The target is coenzyme PQQ synthesis protein D (PqqD) from Sanguibacter keddieii.

Target sequence: MKYILSDSVAMTRTDYGYVILDTRKSKYFQVNAVAGEMLKLLASGRCVSDVAQSVADTYDIPGTRVLRDLEALISEALGACIIEQVSE

Starting nanobody, numbered sequentially along the chain: QVQLVETGGGLVQAGGSLRLSCAASGRPISDLPVAWFRQAPGTEREFVALIVNDELIFYADSVKGRFVISRDNDKNMAYLQMNSLKSEDTAIYYCGAIANGGFLELNNEKDLHYWGQGTQVTVSS

Co-folded model of the target and the binder:
């Protein structure tokens, strides 16, 4: 499973996480820092398992917790049209 | 937990100006995005303006060029300067803030959990 950021979406780091701007829909989202890093890693073309491992290592969070949070994040981001699924 | 109180509403003639204030307590205003929404009778709350930080400020198309959102971190205040007011700007104006993390749409009223009581702005023609 691989994902990309939608064409019209930009992400910007803030003091409390990331703001995600959908310029086509004029919608503005907030996610915390860990969620924003997960989205950036997904958008770089890495598969879900690789993203989960990287985040678990970087933030010293149990891998099972990260995978659960990442799957929830993917579901929300797909629903908001922030990311799109692509063929492997 | 954050508490918000709006002030500065009132009656103003079309073409006039008004400045709304949003006093925050419980958390520093620098820690959270603040948005202004407005609601006219019989409608849903409508997004007006959002400030995330000094570099990330967004407006609804209907108010661009007329309204200016700002904040003063030292006073823990957000402001909405409203210029060139029109009768269609008549509404109750609310400041709203995001509670915690999670995946939240900042210009959707349903995703903001902290609201002030609102302040009435009436623009006479």

All structures and outcomes here are computed predictions, and real binding may differ.

## Round 1: position 107

Problem: What does p.Asn107Leu do in the binder's CDR3?

Solution: Predicted affinity falls sharply, and the model cannot place the variant reliably. Asn107 lies against target Tyr28 and hydrogen-bonds to the backbone of target Ser26 and Tyr28. Leucine's side chain cannot form such bonds, a likely cause. The starting design remains the running best.

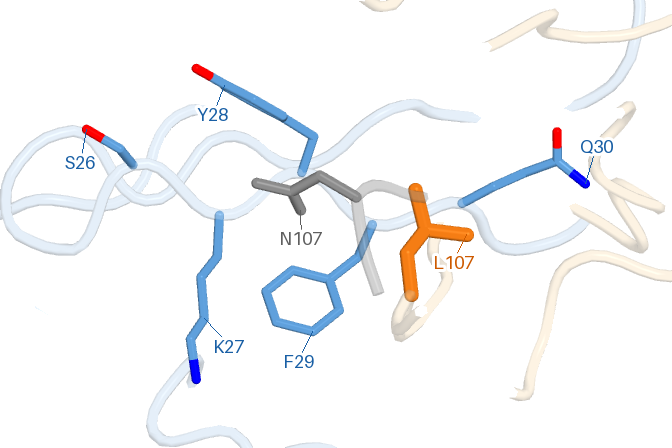
The p.Asn107Leu variant overlaid on the earlier pose near target Ser26 and Tyr28, with the old side chain gray, the new one orange and target residues blue. Each close-up shows one of several predicted models, with close polar atoms joined by dashes; a bond that most other predictions lack is treated as absent in the text.

## Round 2: positions 98 and 102

Problem: How do p.Ile98Val and p.Gly102Leu fare together in CDR3?

Solution: They bring a predicted gain and enter the running best. Binder residue 98 only grazes target Gln30, before and after. Gly102 merely brushes target Gln30, Val31 and Asn32, whereas Leu102 rests on the target helix at Asp69, Ala72 and Leu73. Binder Glu105 loses its packing against target Lys27. Added nonpolar contact may explain the gain, but neither swap is tested alone.

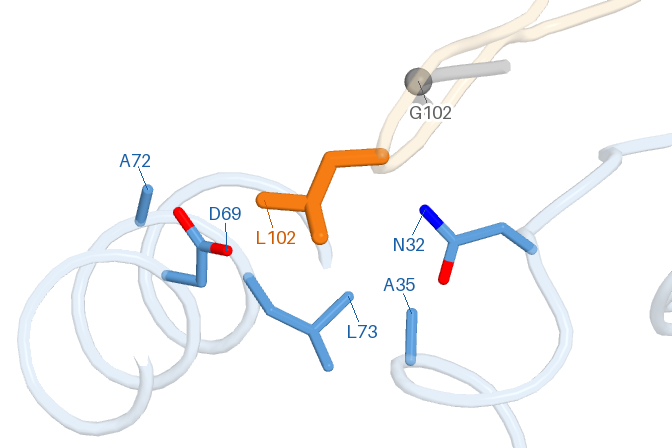
The p.Gly102Leu swap beside target Asp69, Ala72 and Leu73.

## Round 3: position 107

Problem: What follows from p.Asn107Gln, a longer amide in CDR3?

Solution: Predicted affinity falls, so Asn107 stays. Glutamine keeps the bonds to the backbone of target Ser26 and Tyr28, and binder Gly101 adds a backbone bond with target Asn32. These contacts do not explain the loss.

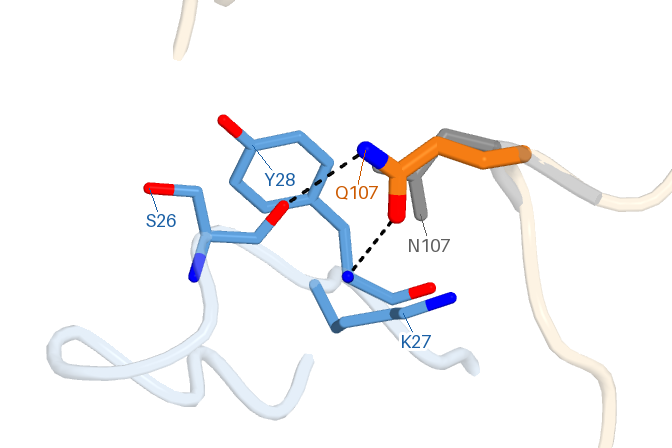
The p.Asn107Gln swap beside target Ser26, Lys27 and Tyr28.

## Round 4: positions 54 and 105

Problem: What happens with p.Asp54Glu in CDR2 plus p.Glu105Gln in CDR3?

Solution: Predicted affinity holds about level, and neither swap is kept. Binder residue 54 has no lasting target contact in either form. Gln105 gives up glutamate's salt bridge to target Lys27 but lies against that lysine and still meets target Phe29, suggesting the charge is dispensable.

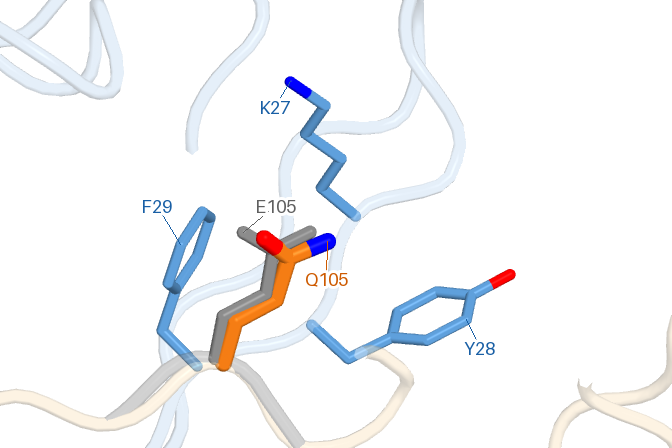
The p.Glu105Gln swap beside target Lys27 and Phe29.

## Round 5: positions 58 and 103

Problem: How does the binder respond to p.Phe58Ile in CDR2 with p.Phe103Ser in CDR3?

Solution: The pair gives a large predicted loss, with no dependable placement, and is dropped. In the running best, Phe58 covers target Leu21 and Tyr28, while Phe103 nestles among target Phe29, Val31, Leu73, Glu76, Ala77, Ala80 and Ile82. Removing both rings probably sacrifices much buried surface, though their shares cannot be separated.

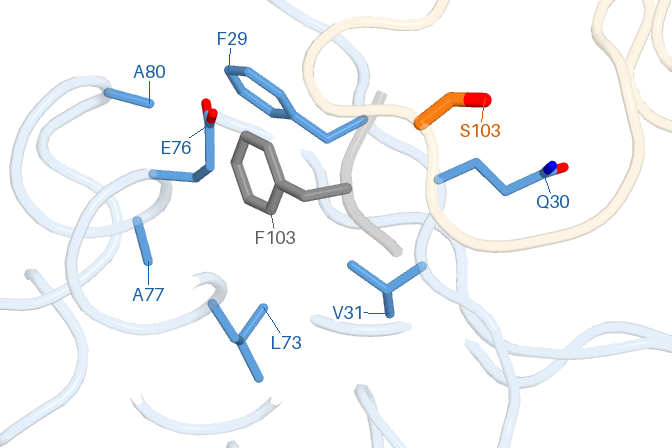
The p.Phe103Ser swap, overlaid on the earlier pose, near target Phe29, Leu73 and Ala77.

## Round 6: position 56

Problem: What is the effect of p.Leu56Ser in CDR2?

Solution: Predicted affinity falls steeply, so Leu56 stays. Leucine lightly touches target Thr12, Thr14 and Val19, while the small, polar serine keeps no steady contact. Lost nonpolar cover may contribute, but such faint contacts hardly account for the size of the fall.

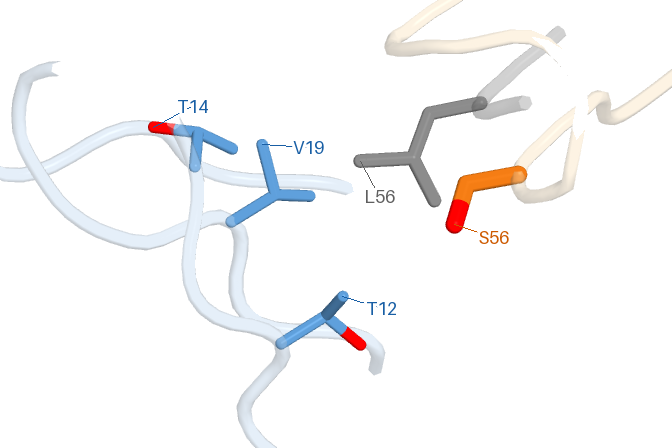
The p.Leu56Ser swap beside target Thr12, Thr14 and Val19.

## Round 7: position 104

Problem: How does p.Leu104Gln fare in CDR3?

Solution: Predicted affinity rises, and Gln104 joins the running best. Both residues pair backbone to backbone with target Gln30, so the new contacts lie elsewhere. Binder Asn100 now bonds to the backbone of target Tyr16 and meets target Asn32, and binder Gly101 forms a backbone bond with that asparagine. Glutamine may help the loop settle.

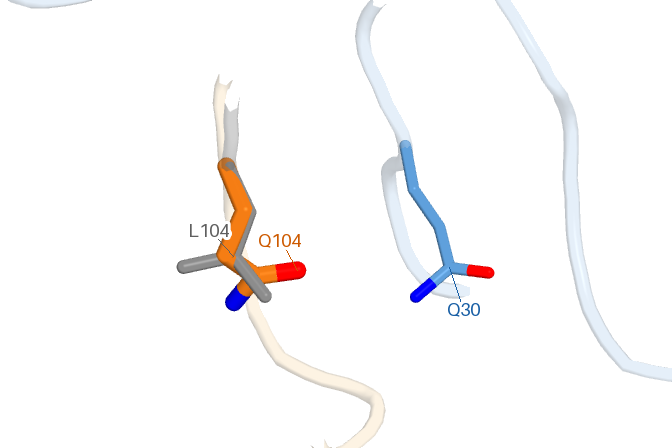
The p.Leu104Gln swap beside target Gln30.

## Round 8: position 107

Problem: What comes of p.Asn107Ala in CDR3?

Solution: A large predicted loss follows, and Asn107 stays. Alanine still touches target Tyr28 but loses the bonds to the backbone of target Ser26 and Tyr28. Since glutamine keeps those bonds and also fares worse, the site seems to need both an amide and asparagine's length.

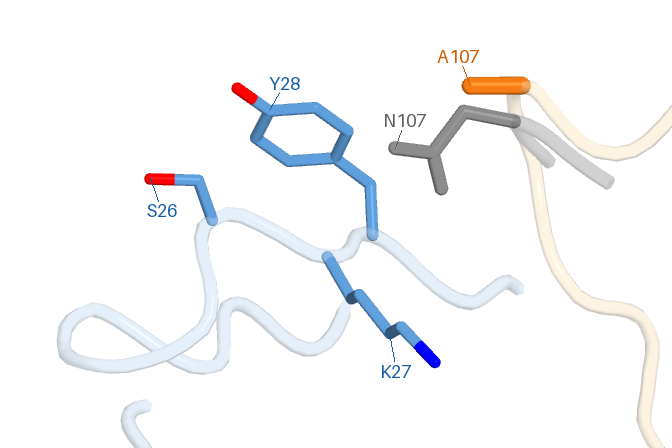
The p.Asn107Ala swap beside target Ser26 and Tyr28.

## Round 9: position 50

Problem: What does p.Leu50Gln do in CDR2?

Solution: Predicted affinity falls a long way, and the variant's position on the target is uncertain. Leu50, which is retained, presses against target Tyr28. A polar amide is probably a poor substitute beside that aromatic ring.

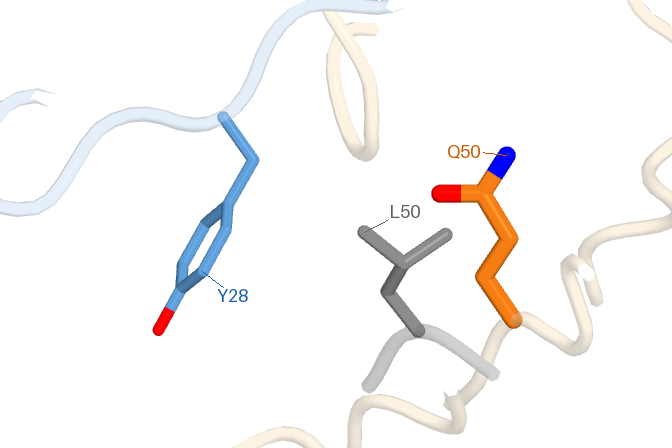
The p.Leu50Gln swap beside target Tyr28.

## Round 10: position 100

Problem: What happens with p.Asn100Pro in CDR3?

Solution: The result is a predicted gain, and Pro100 enters the running best. Asparagine bonds to the backbone of target Tyr16 and touches target Asn32. Proline gives up that bond but fits against target Tyr16, Gln30 and Asn32, while binder Phe103 loses contact with target Val31. Broader packing and a stiffer loop may outweigh these losses.

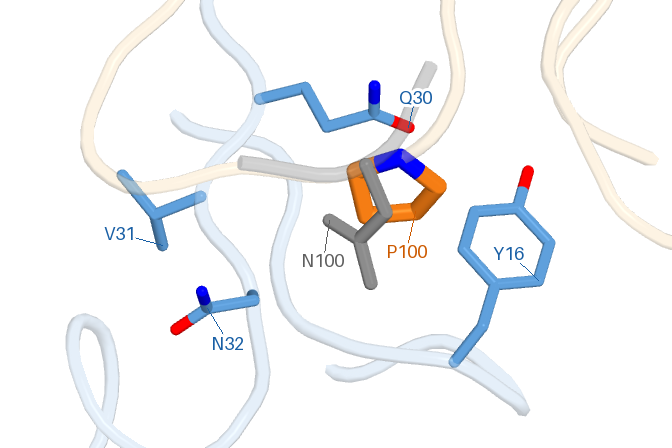
The p.Asn100Pro swap beside target Tyr16, Gln30 and Asn32.

## Round 11: position 58

Problem: How does p.Phe58His fare in CDR2?

Solution: Predicted affinity falls heavily, so Phe58 stays. Histidine keeps contact with target Tyr28, touches target Ser26 and bonds to its backbone, but leaves target Leu21. Binder Phe47, in the framework, and Asn107 both stop packing against target Tyr28. The more polar ring seems to loosen this cluster.

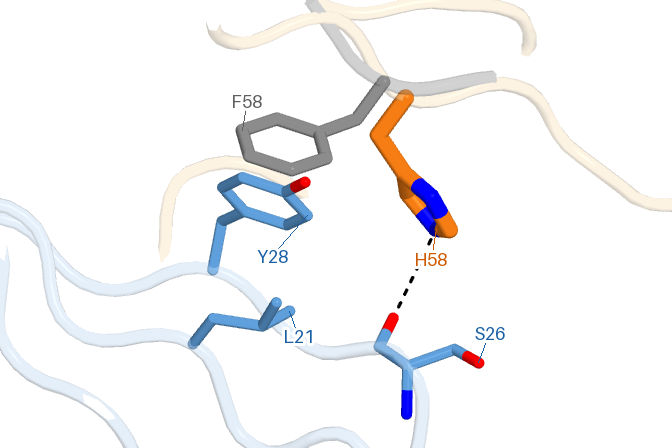
The p.Phe58His swap beside target Leu21, Ser26 and Tyr28.

## Round 12: positions 58 and 105

Problem: What if p.Phe58His accompanies p.Glu105Gln?

Solution: The predicted loss is large, and both are dropped. His58 bonds to target Ser26's backbone but leaves target Leu21, and binder Phe47 and Asn107 again lose packing with target Tyr28. Gln105 touches target Lys27 and Phe29 without the salt bridge. Histidine alone gives a large loss, so it is the likely cause.

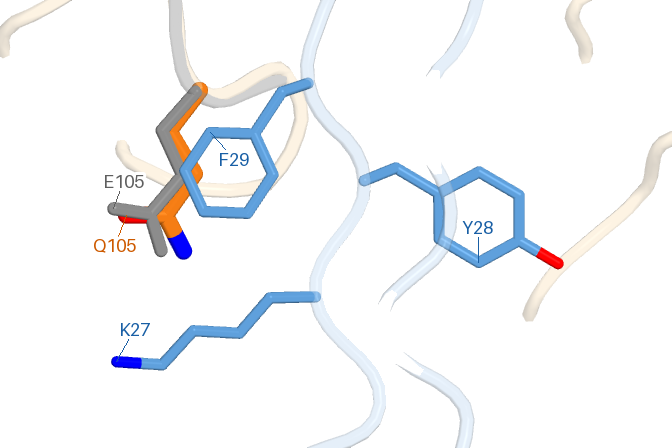
The p.Glu105Gln swap beside target Lys27 and Phe29.

## Round 13: positions 58 and 103

Problem: And p.Phe58His with p.Phe103Trp?

Solution: Predicted affinity again falls far below the running best, which stands. Trp103 keeps phenylalanine's contacts and adds target Val31, but binder Leu102 leaves target Ala72. His58 rests only on target Tyr28, against which binder Phe47 and Asn107 no longer pack. With histidine present, tryptophan's own effect cannot be judged.

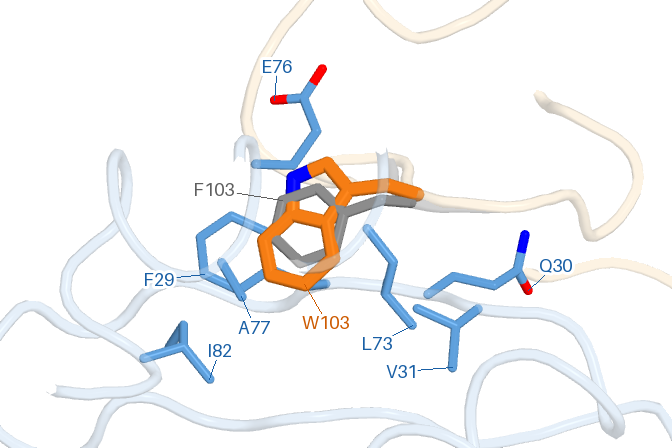
The p.Phe103Trp swap among target Phe29, Val31, Leu73 and Ile82.

## Round 14: position 105

Problem: What does p.Glu105Gln do alone?

Solution: Predicted affinity is essentially unchanged, and Glu105 stays. Glutamine loses the salt bridge but, like glutamate, lies along target Lys27 and Phe29. The charge pairing appears to add little.

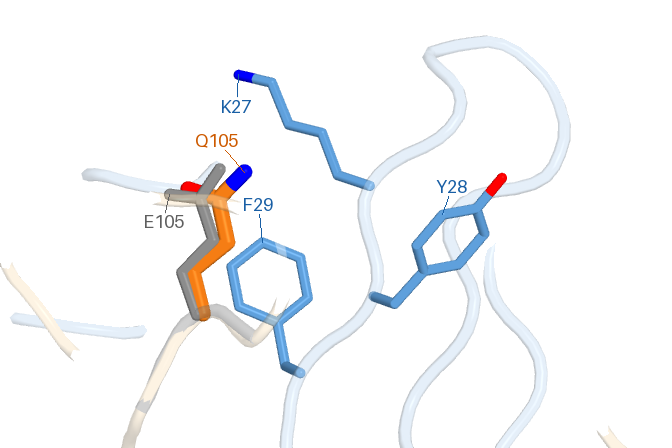
The p.Glu105Gln swap near target Lys27, Tyr28 and Phe29.

## Round 15: position 31

Problem: What is the effect of p.Asp31Phe in CDR1?

Solution: There is no clear predicted gain or loss, so Asp31 stays. Aspartate skims target Tyr16, and phenylalanine makes fuller contact with it. That extra contact brings no evident benefit.

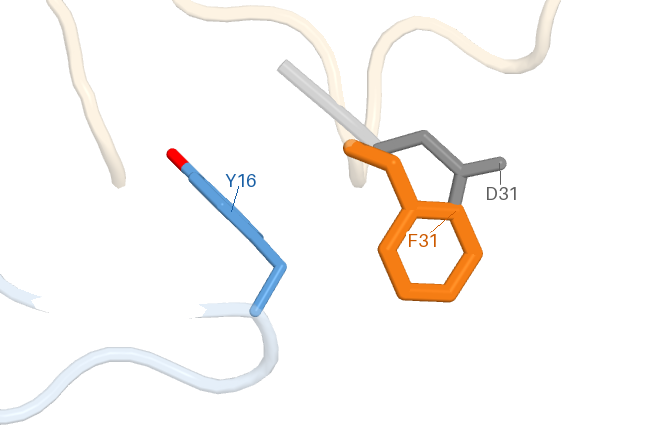
The p.Asp31Phe swap beside target Tyr16.

## Round 16: position 105

Problem: How does p.Glu105Asp fare in CDR3?

Solution: It brings a large predicted loss and is dropped. The shorter aspartate keeps target Phe29 but loses both packing and salt bridge with target Lys27. Binder Asn107 now touches that lysine, and binder Val52 loses its backbone bond to target Tyr16. Since neutral glutamine is tolerated, reach probably matters more than charge.

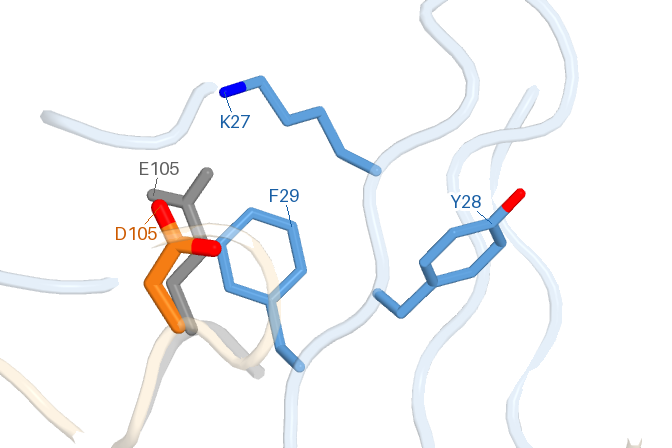
The p.Glu105Asp swap beside target Lys27 and Phe29.

## What the predictions favor

The overall best comes from round 10 and carries p.Ile98Val, p.Asn100Pro, p.Gly102Leu and p.Leu104Gln. Its predicted affinity is far above the starting design's, and its interface is modelled with confidence.

Final sequence: QVQLVETGGGLVQAGGSLRLSCAASGRPISDLPVAWFRQAPGTEREFVALIVNDELIFYADSVKGRFVISRDNDKNMAYLQMNSLKSEDTAIYYCGAVAPGLFQELNNEKDLHYWGQGTQVTVSS

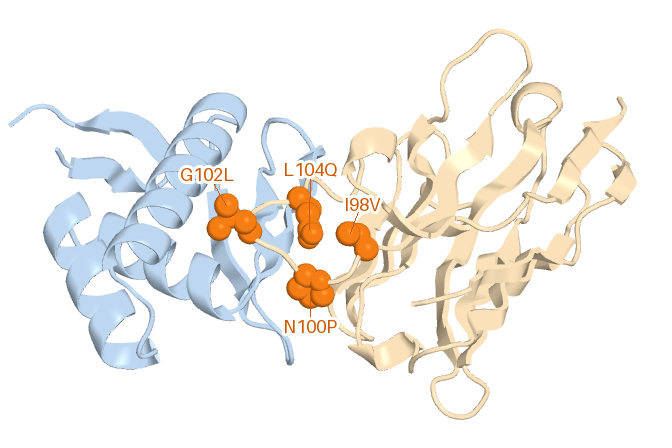
The whole final complex, with the target pale blue, the binder pale orange and side chains that differ from the start as orange spheres.

The predictions favor a CDR3 that pairs with the target's strand, through backbone bonds from binder Gln104 and Leu106 to target Gln30 and Tyr28. Binder Asn107 secures one end at the backbone of target Ser26 and Tyr28. At the other, binder Pro100 fits against target Tyr16, Gln30 and Asn32.

Nonpolar side chains supply much of the rest. Binder Phe47, Leu50 and Phe58 surround target Tyr28, Leu56 meets target Thr12, and Leu102 and Phe103 cover the helical surface around target Leu73, though neither of those last two is tested alone. Binder position 105 suits glutamate or glutamine, both long enough to lie along target Lys27.

The swaps to avoid, by these predictions, are polar replacements at binder positions 50, 56 and 58, shortening Glu105 to aspartate, and replacing Asn107, even with glutamine.